# Side-chain replacements in a minibinder against a NIPSNAP protein

The target was a NIPSNAP family protein from Chloroflexota, possibly a single domain of it.

Target sequence: MFFELRVYPLKPGKSQEFARYMDEEIIPYQLSKGMTVLASFLNDAEDTYVWIRRFADEAEKEALYDAVYNNDYWQNEVSPKLPHLMDRAGIEVTILKATPRSFMQ

Starting binder, 74 residues: HRRLTPAERRREKRRLRREIRRVLREIRAEGFDLPNVVIQARIQVQRTIFRGLSPERVRMALDALEEVLAELRR

Predicted complex (target, then binder):
């Protein structure tokens, strides 16, 4: 079992719009496909969005990525909106394992 | 693509709250302390109750989850 820490640089002035889109559209959509989302944040400067997803194993991650991203809705409706809000080339993804005292397990 | 009526939304939200409370009772019966109950509830309801719902129903379920979790803090 592991987590993805995802860090997104945001376009200037787009932080509230991006966070709203995440909260109202993307996160509910990804949860509907079986994704687990445990955290969603803006940093204090509001130039960076941070969120955490959880996977049981690599097989689950592969299946969920296919279900979430490999379809017309994501590719035609969601993906084209993202470059106006955030810098896709600057996305950083870190794979994390929980230590015993983490509340996220 | 039919939207729920206000009465249907209220009924569905009550159903979701009941399901979520059931999951929380099971978590608490396993002896987790309170901070871990909240985190385990988020993981378990997302993997079970939320899975397969439409995005609209997931938003309703998220609201229901926060209402139930707020009860634990009182």

The site comprised a helical stretch around target P28, L31 and S32, the adjoining loop and strand from G34 to L38, nearby R54 and E60, and the C-terminal tail. The binder faced it with its second and third helices and the loop between them. All structures and outcomes here were computed from models of the interface, and none was measured.

## The second and third helices

Trial 1 made the replacement R47->Y in the binder's second helix, where the arginine formed a salt bridge with target E60 and lay near the like-charged target R54. With it in place, the binder was predicted to underperform the starting design. The variant could not be placed reliably on the target, so any explanation is tentative, but a rigid ring may fit this polar spot poorly.

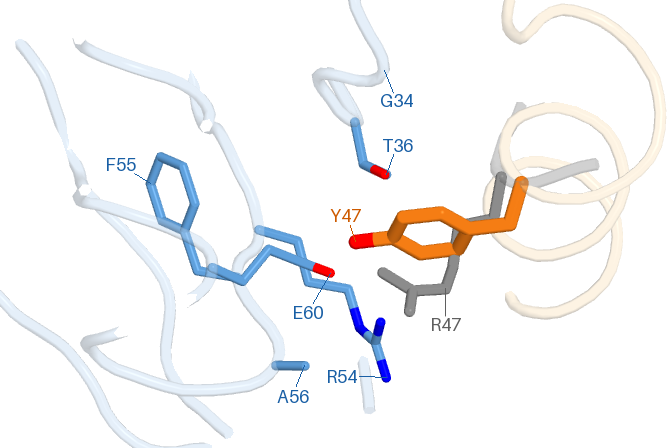
R47->Y laid onto the earlier pose near target T36, R54 and E60, with the old side chain gray, the new one orange and target residues blue. Here and below, any dashes link polar atoms that lie close in one sampled model; a bond that most other predictions lack is treated as absent in the text.

Trial 2 tested R59->Q in the third helix, where the arginine rested against target P28. The variant showed essentially unchanged predicted binding and was not kept. Glutamine still reached P28 and hydrogen-bonded to the target E24 backbone, while binder P55 lost touch with target Y29. The charge appeared dispensable.

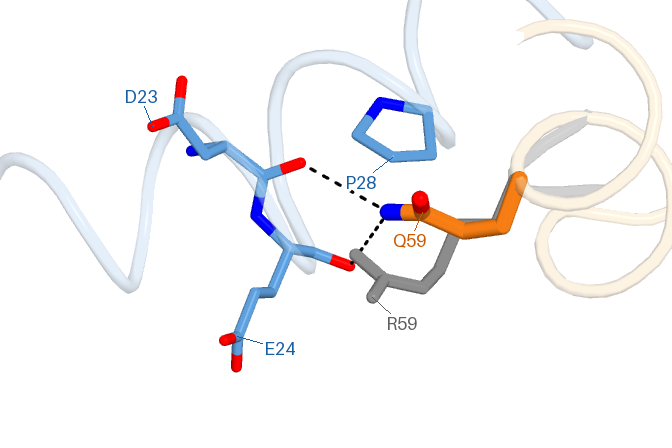
R59->Q with target D23, E24 and P28.

Trial 3 was F50->M, at a second-helix phenylalanine lying against target L31. The model expected binding to rise, and this became the working design. Methionine only grazed target L31 and S32, so the contacts did not explain the gain, although a flexible chain may be easier to accommodate than a ring.

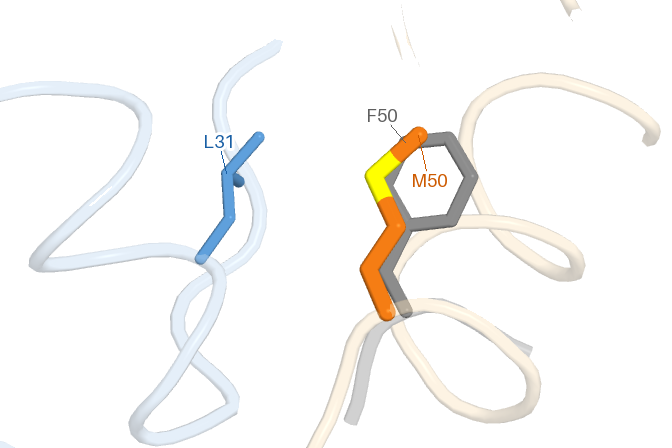
F50->M with target L31.

## The second helix, from the target's tail to E60

Trial 4 introduced I39->Y at an isoleucine that touched target F103. The resulting binder was predicted to outperform the working design and replaced it. Tyrosine contacted target L38, F103 and M104 and hydrogen-bonded to the Q105 backbone. Binder I43 lost target L38, binder Q46 lost target T36, and binder R47 no longer sat close to target R54. A large ring spanning strand and tail probably outweighed the lost packing.

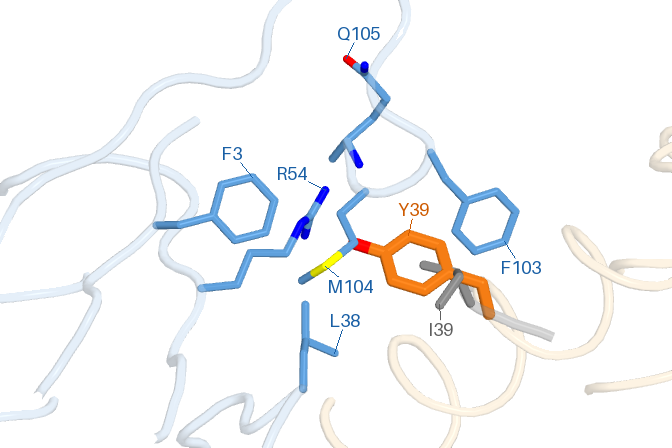
I39->Y with target L38, F103, M104 and Q105.

Trial 5, Y39->L, exchanged that tyrosine and its strand and tail contacts for a branched aliphatic residue. The variant showed sharply reduced predicted binding. Leucine kept target F103 and M104 but lost L38 and the hydrogen bond, though binder I43 regained target L38. Hydrophobicity without tyrosine's reach and hydroxyl seemed insufficient.

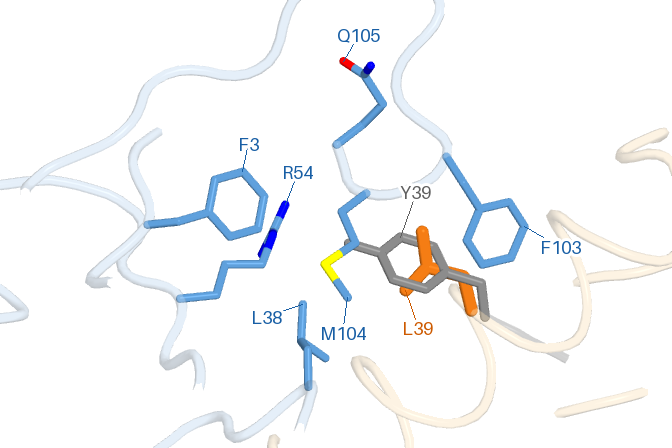
Y39->L with target L38, F103, M104 and Q105.

Trial 6 applied R47->N to the arginine paired with target E60. The model expected binding to fall. Asparagine hydrogen-bonded to target T36 instead, and its short side chain apparently could not make up for the salt bridge.

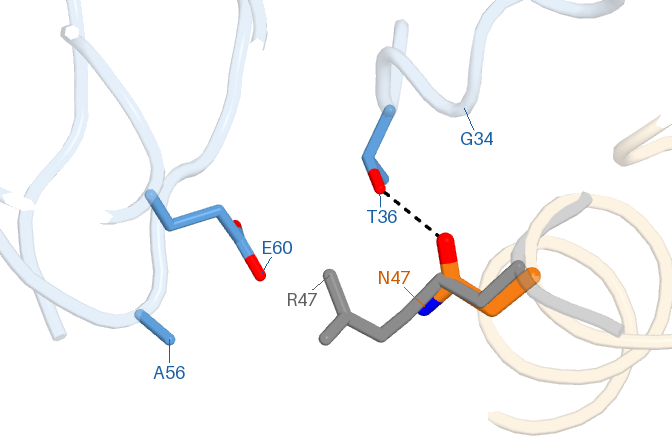
R47->N with target T36 and E60.

Trial 7 was P35->M, at a second-helix proline nestled against target F103. With methionine there, the binder was predicted to do worse than the working design. The F103 contact persisted, leaving no obvious cause at the interface. Proline's rigidity may help shape this end of the helix.

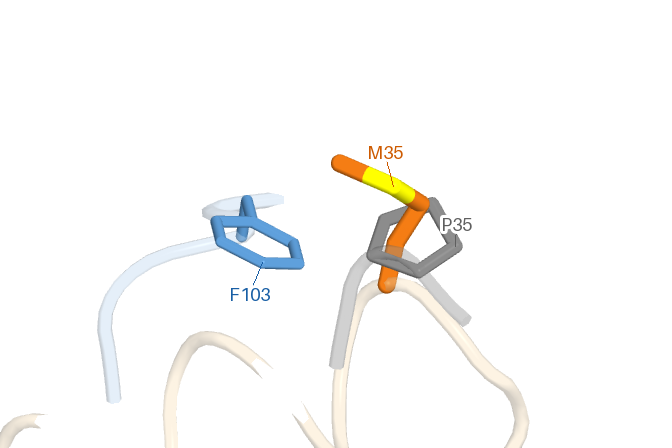
P35->M with target F103.

Trial 8 combined P35->Y with Q46->R. The proline touched target F103, while the glutamine lay against target L31 and hydrogen-bonded to the V37 backbone. The variant showed much weaker predicted binding. Arginine preserved both of glutamine's interactions, but the new tyrosine scarcely reached F103, and binder Y39 lost target L38. Looser packing around the tail was a plausible cause, though the two replacements could not be separated.

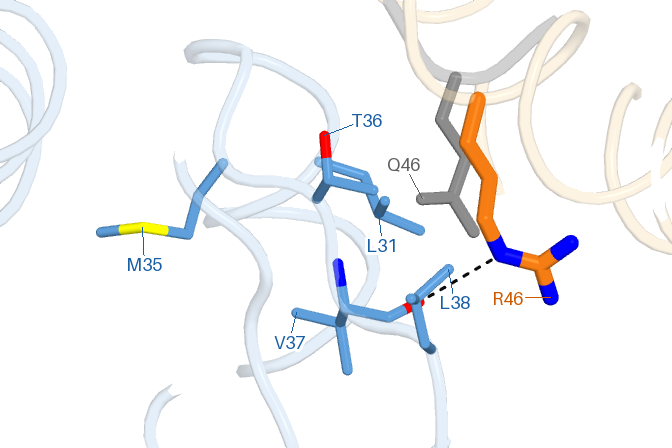
Q46->R with target L31, T36, V37 and L38.

Trial 9 tried R47->Q, again at the salt bridge to target E60. The model expected binding to hold, and the working design kept its arginine. Glutamine hydrogen-bonded to target T36, which binder I43 now also touched. Since asparagine had made a hydrogen bond there too, glutamine's extra length may be what let it substitute.

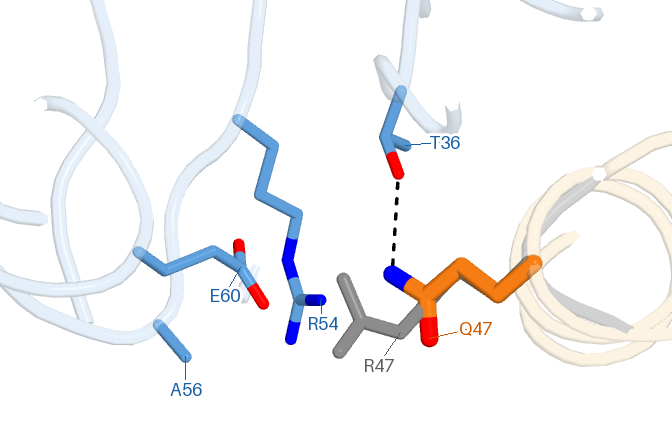
R47->Q with target T36, R54 and E60.

## The connecting loop and its flanking helices

Trial 10 made L53->F in the binder's loop, where leucine only brushed target S32. This binder was predicted to fall far short of the working design. Phenylalanine's contact was just as marginal, so the interface offered no explanation. Leucine may support the loop, in which binder G52 formed a backbone hydrogen bond with target S32.

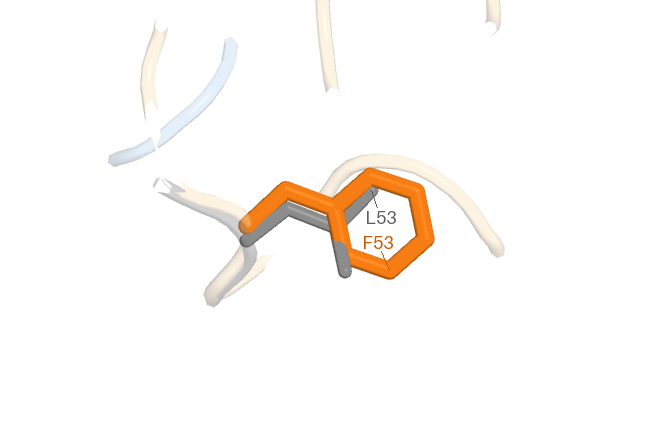
L53->F, with no target residue close enough to be drawn.

Trial 11 paired P35->M, at the contact with target F103, with L53->H, at the faint contact with target S32. The variant showed greatly reduced predicted binding. Both contacts remained, and binder I43 gained target T36. P35->M alone had cost less, suggesting that histidine added to the loss and that position 53 tolerated rings poorly.

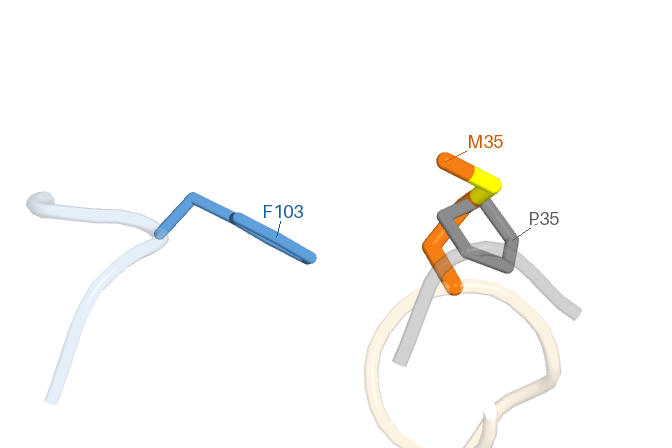
P35->M with target F103.

Trial 12 was R47->H, at the partner of target E60. The model expected binding to drop. Histidine hydrogen-bonded to target T36, and binder Q46 regained contact with that threonine. As with asparagine, a T36 bond was not enough, consistent with a preference for a long, flexible polar chain.

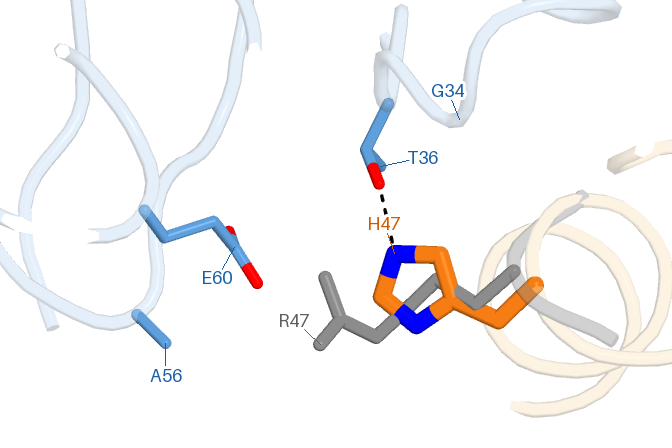
R47->H with target T36 and E60.

Trial 13 combined Q46->N with the third-helix replacement L62->Q. Both original residues touched target L31, and the glutamine also bonded to the target V37 backbone. With the pair in place, the binder was predicted to underperform the working design by a wide margin. Both still touched L31, but the shorter asparagine bonded to the target M35 backbone instead. The shifted bond, the added polarity beside a leucine, or both could have been responsible.

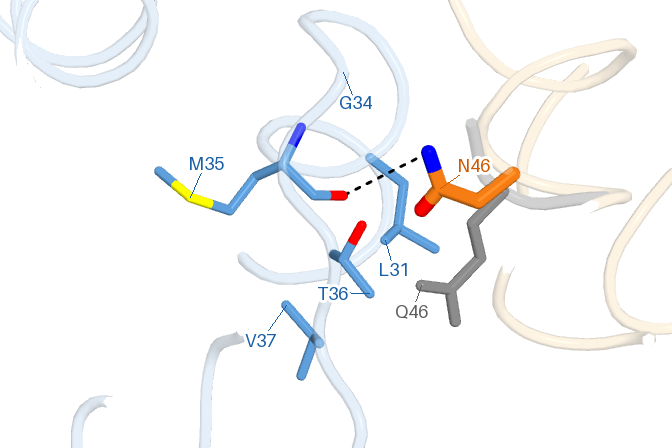
Q46->N with target L31, M35 and V37.

## The tail and the helical patch

Trial 14 brought together N36->Y and V58->R. The second-helix asparagine skimmed target F103, while the third-helix valine sat against target P28, L31 and S32. The variant showed far weaker predicted binding, and no dependable bound arrangement emerged. A long, charged arginine might crowd valine's largely nonpolar seat, but the tyrosine could also have contributed.

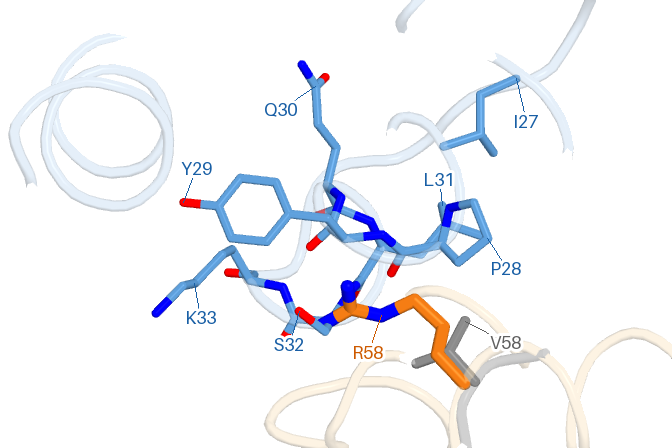
V58->R laid onto the earlier pose near target P28, L31 and S32.

Trial 15 tested Y39->M at the tyrosine linking target L38 to the tail. The model expected binding to decline. Methionine reached target L38 and M104 but lost F103 and the Q105 hydrogen bond. Binder I43 regained target L38, and binder R47 was again near target R54. Like leucine, methionine seemed to cover only part of tyrosine's footprint.

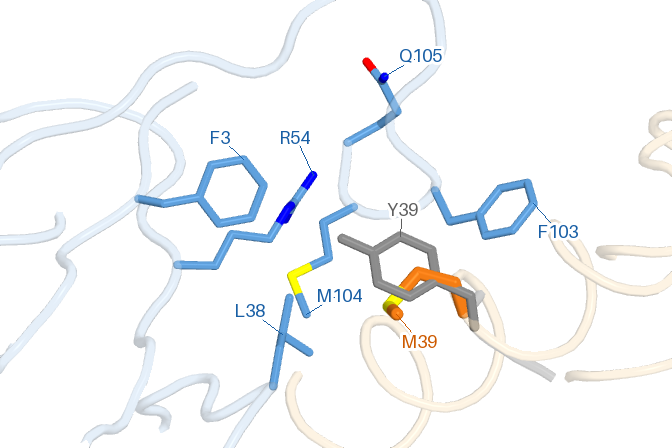
Y39->M with target L38, F103, M104 and Q105.

Trial 16 joined N36->V, at the glancing contact with target F103, with R57->E, at a third-helix residue lacking any consistent target contact. The binder was predicted to outperform the working design, and both replacements were carried forward. Valine still only skimmed F103 and glutamate found no stable partner. The benefit may have been indirect, through the binder's structure or charge, and could not be assigned to either replacement.

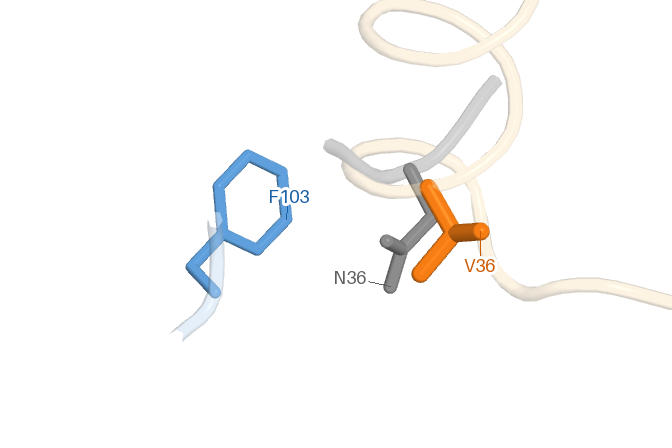
N36->V with target F103.

Trial 17 combined R47->Q, at the salt bridge to target E60, with L62->W, at a leucine against target L31. The variant showed about the same predicted binding and was not adopted. Glutamine again bonded to target T36, tryptophan maintained the L31 contact, and binder P55 gained target P28. Since R47->Q had been neutral earlier, position 62 probably tolerated a larger hydrophobic residue.

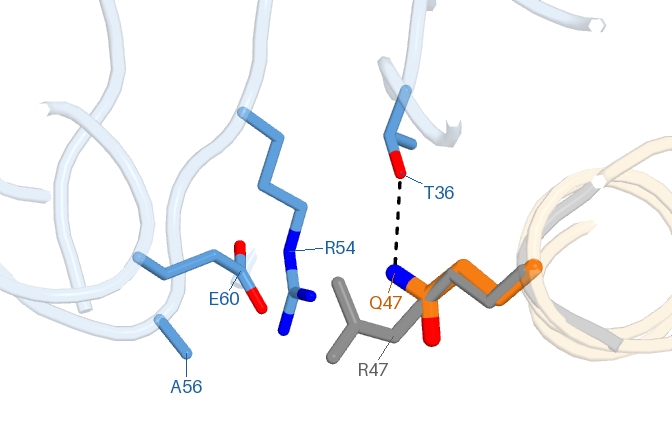
R47->Q with target T36, R54 and E60.

## The whole interface

The best design came from trial 16 and carried N36->V, I39->Y, F50->M and R57->E. It was predicted to bind far better than the starting design, with a confidently modelled interface.

Final sequence: HRRLTPAERRREKRRLRREIRRVLREIRAEGFDLPVVVYQARIQVQRTIMRGLSPEEVRMALDALEEVLAELRR

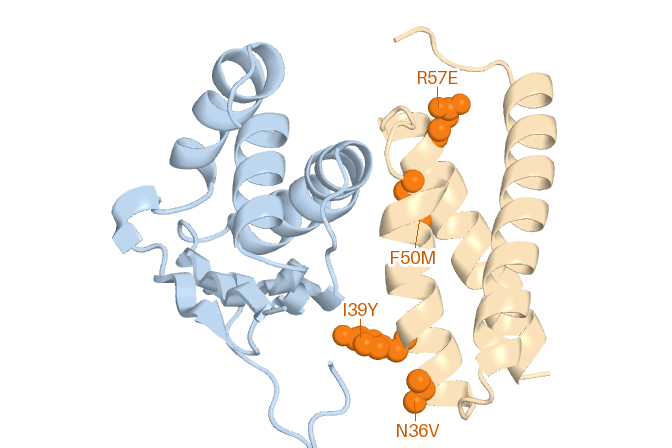
The final complex, with the target pale blue, the binder pale orange and side chains that differ from the start as orange spheres.

Against target L38, F103 and M104, the predictions favor tyrosine at binder position 39 over isoleucine, leucine or methionine. Its packing persisted in the final model, although the Q105 hydrogen bond did not. Nearby, they favor keeping proline at 35 against target F103.

Around target L31, they favor a nonpolar cluster of methionine at binder position 50, valine at 58 and leucine or possibly tryptophan at 62, with glutamine at 46 reaching the target V37 backbone. Variants altering 46, or placing polar residues at 58 or 62, fared poorly, though always alongside a second replacement.

At the polar edges, the predictions favor a long, flexible side chain at binder position 47, either arginine for target E60 or glutamine for target T36, and disfavor asparagine, histidine and tyrosine. Position 59 accepted arginine or glutamine beside target P28. Away from close contact, they favor valine at 36 together with glutamate at 57, and keeping leucine at 53 rather than introducing an aromatic ring.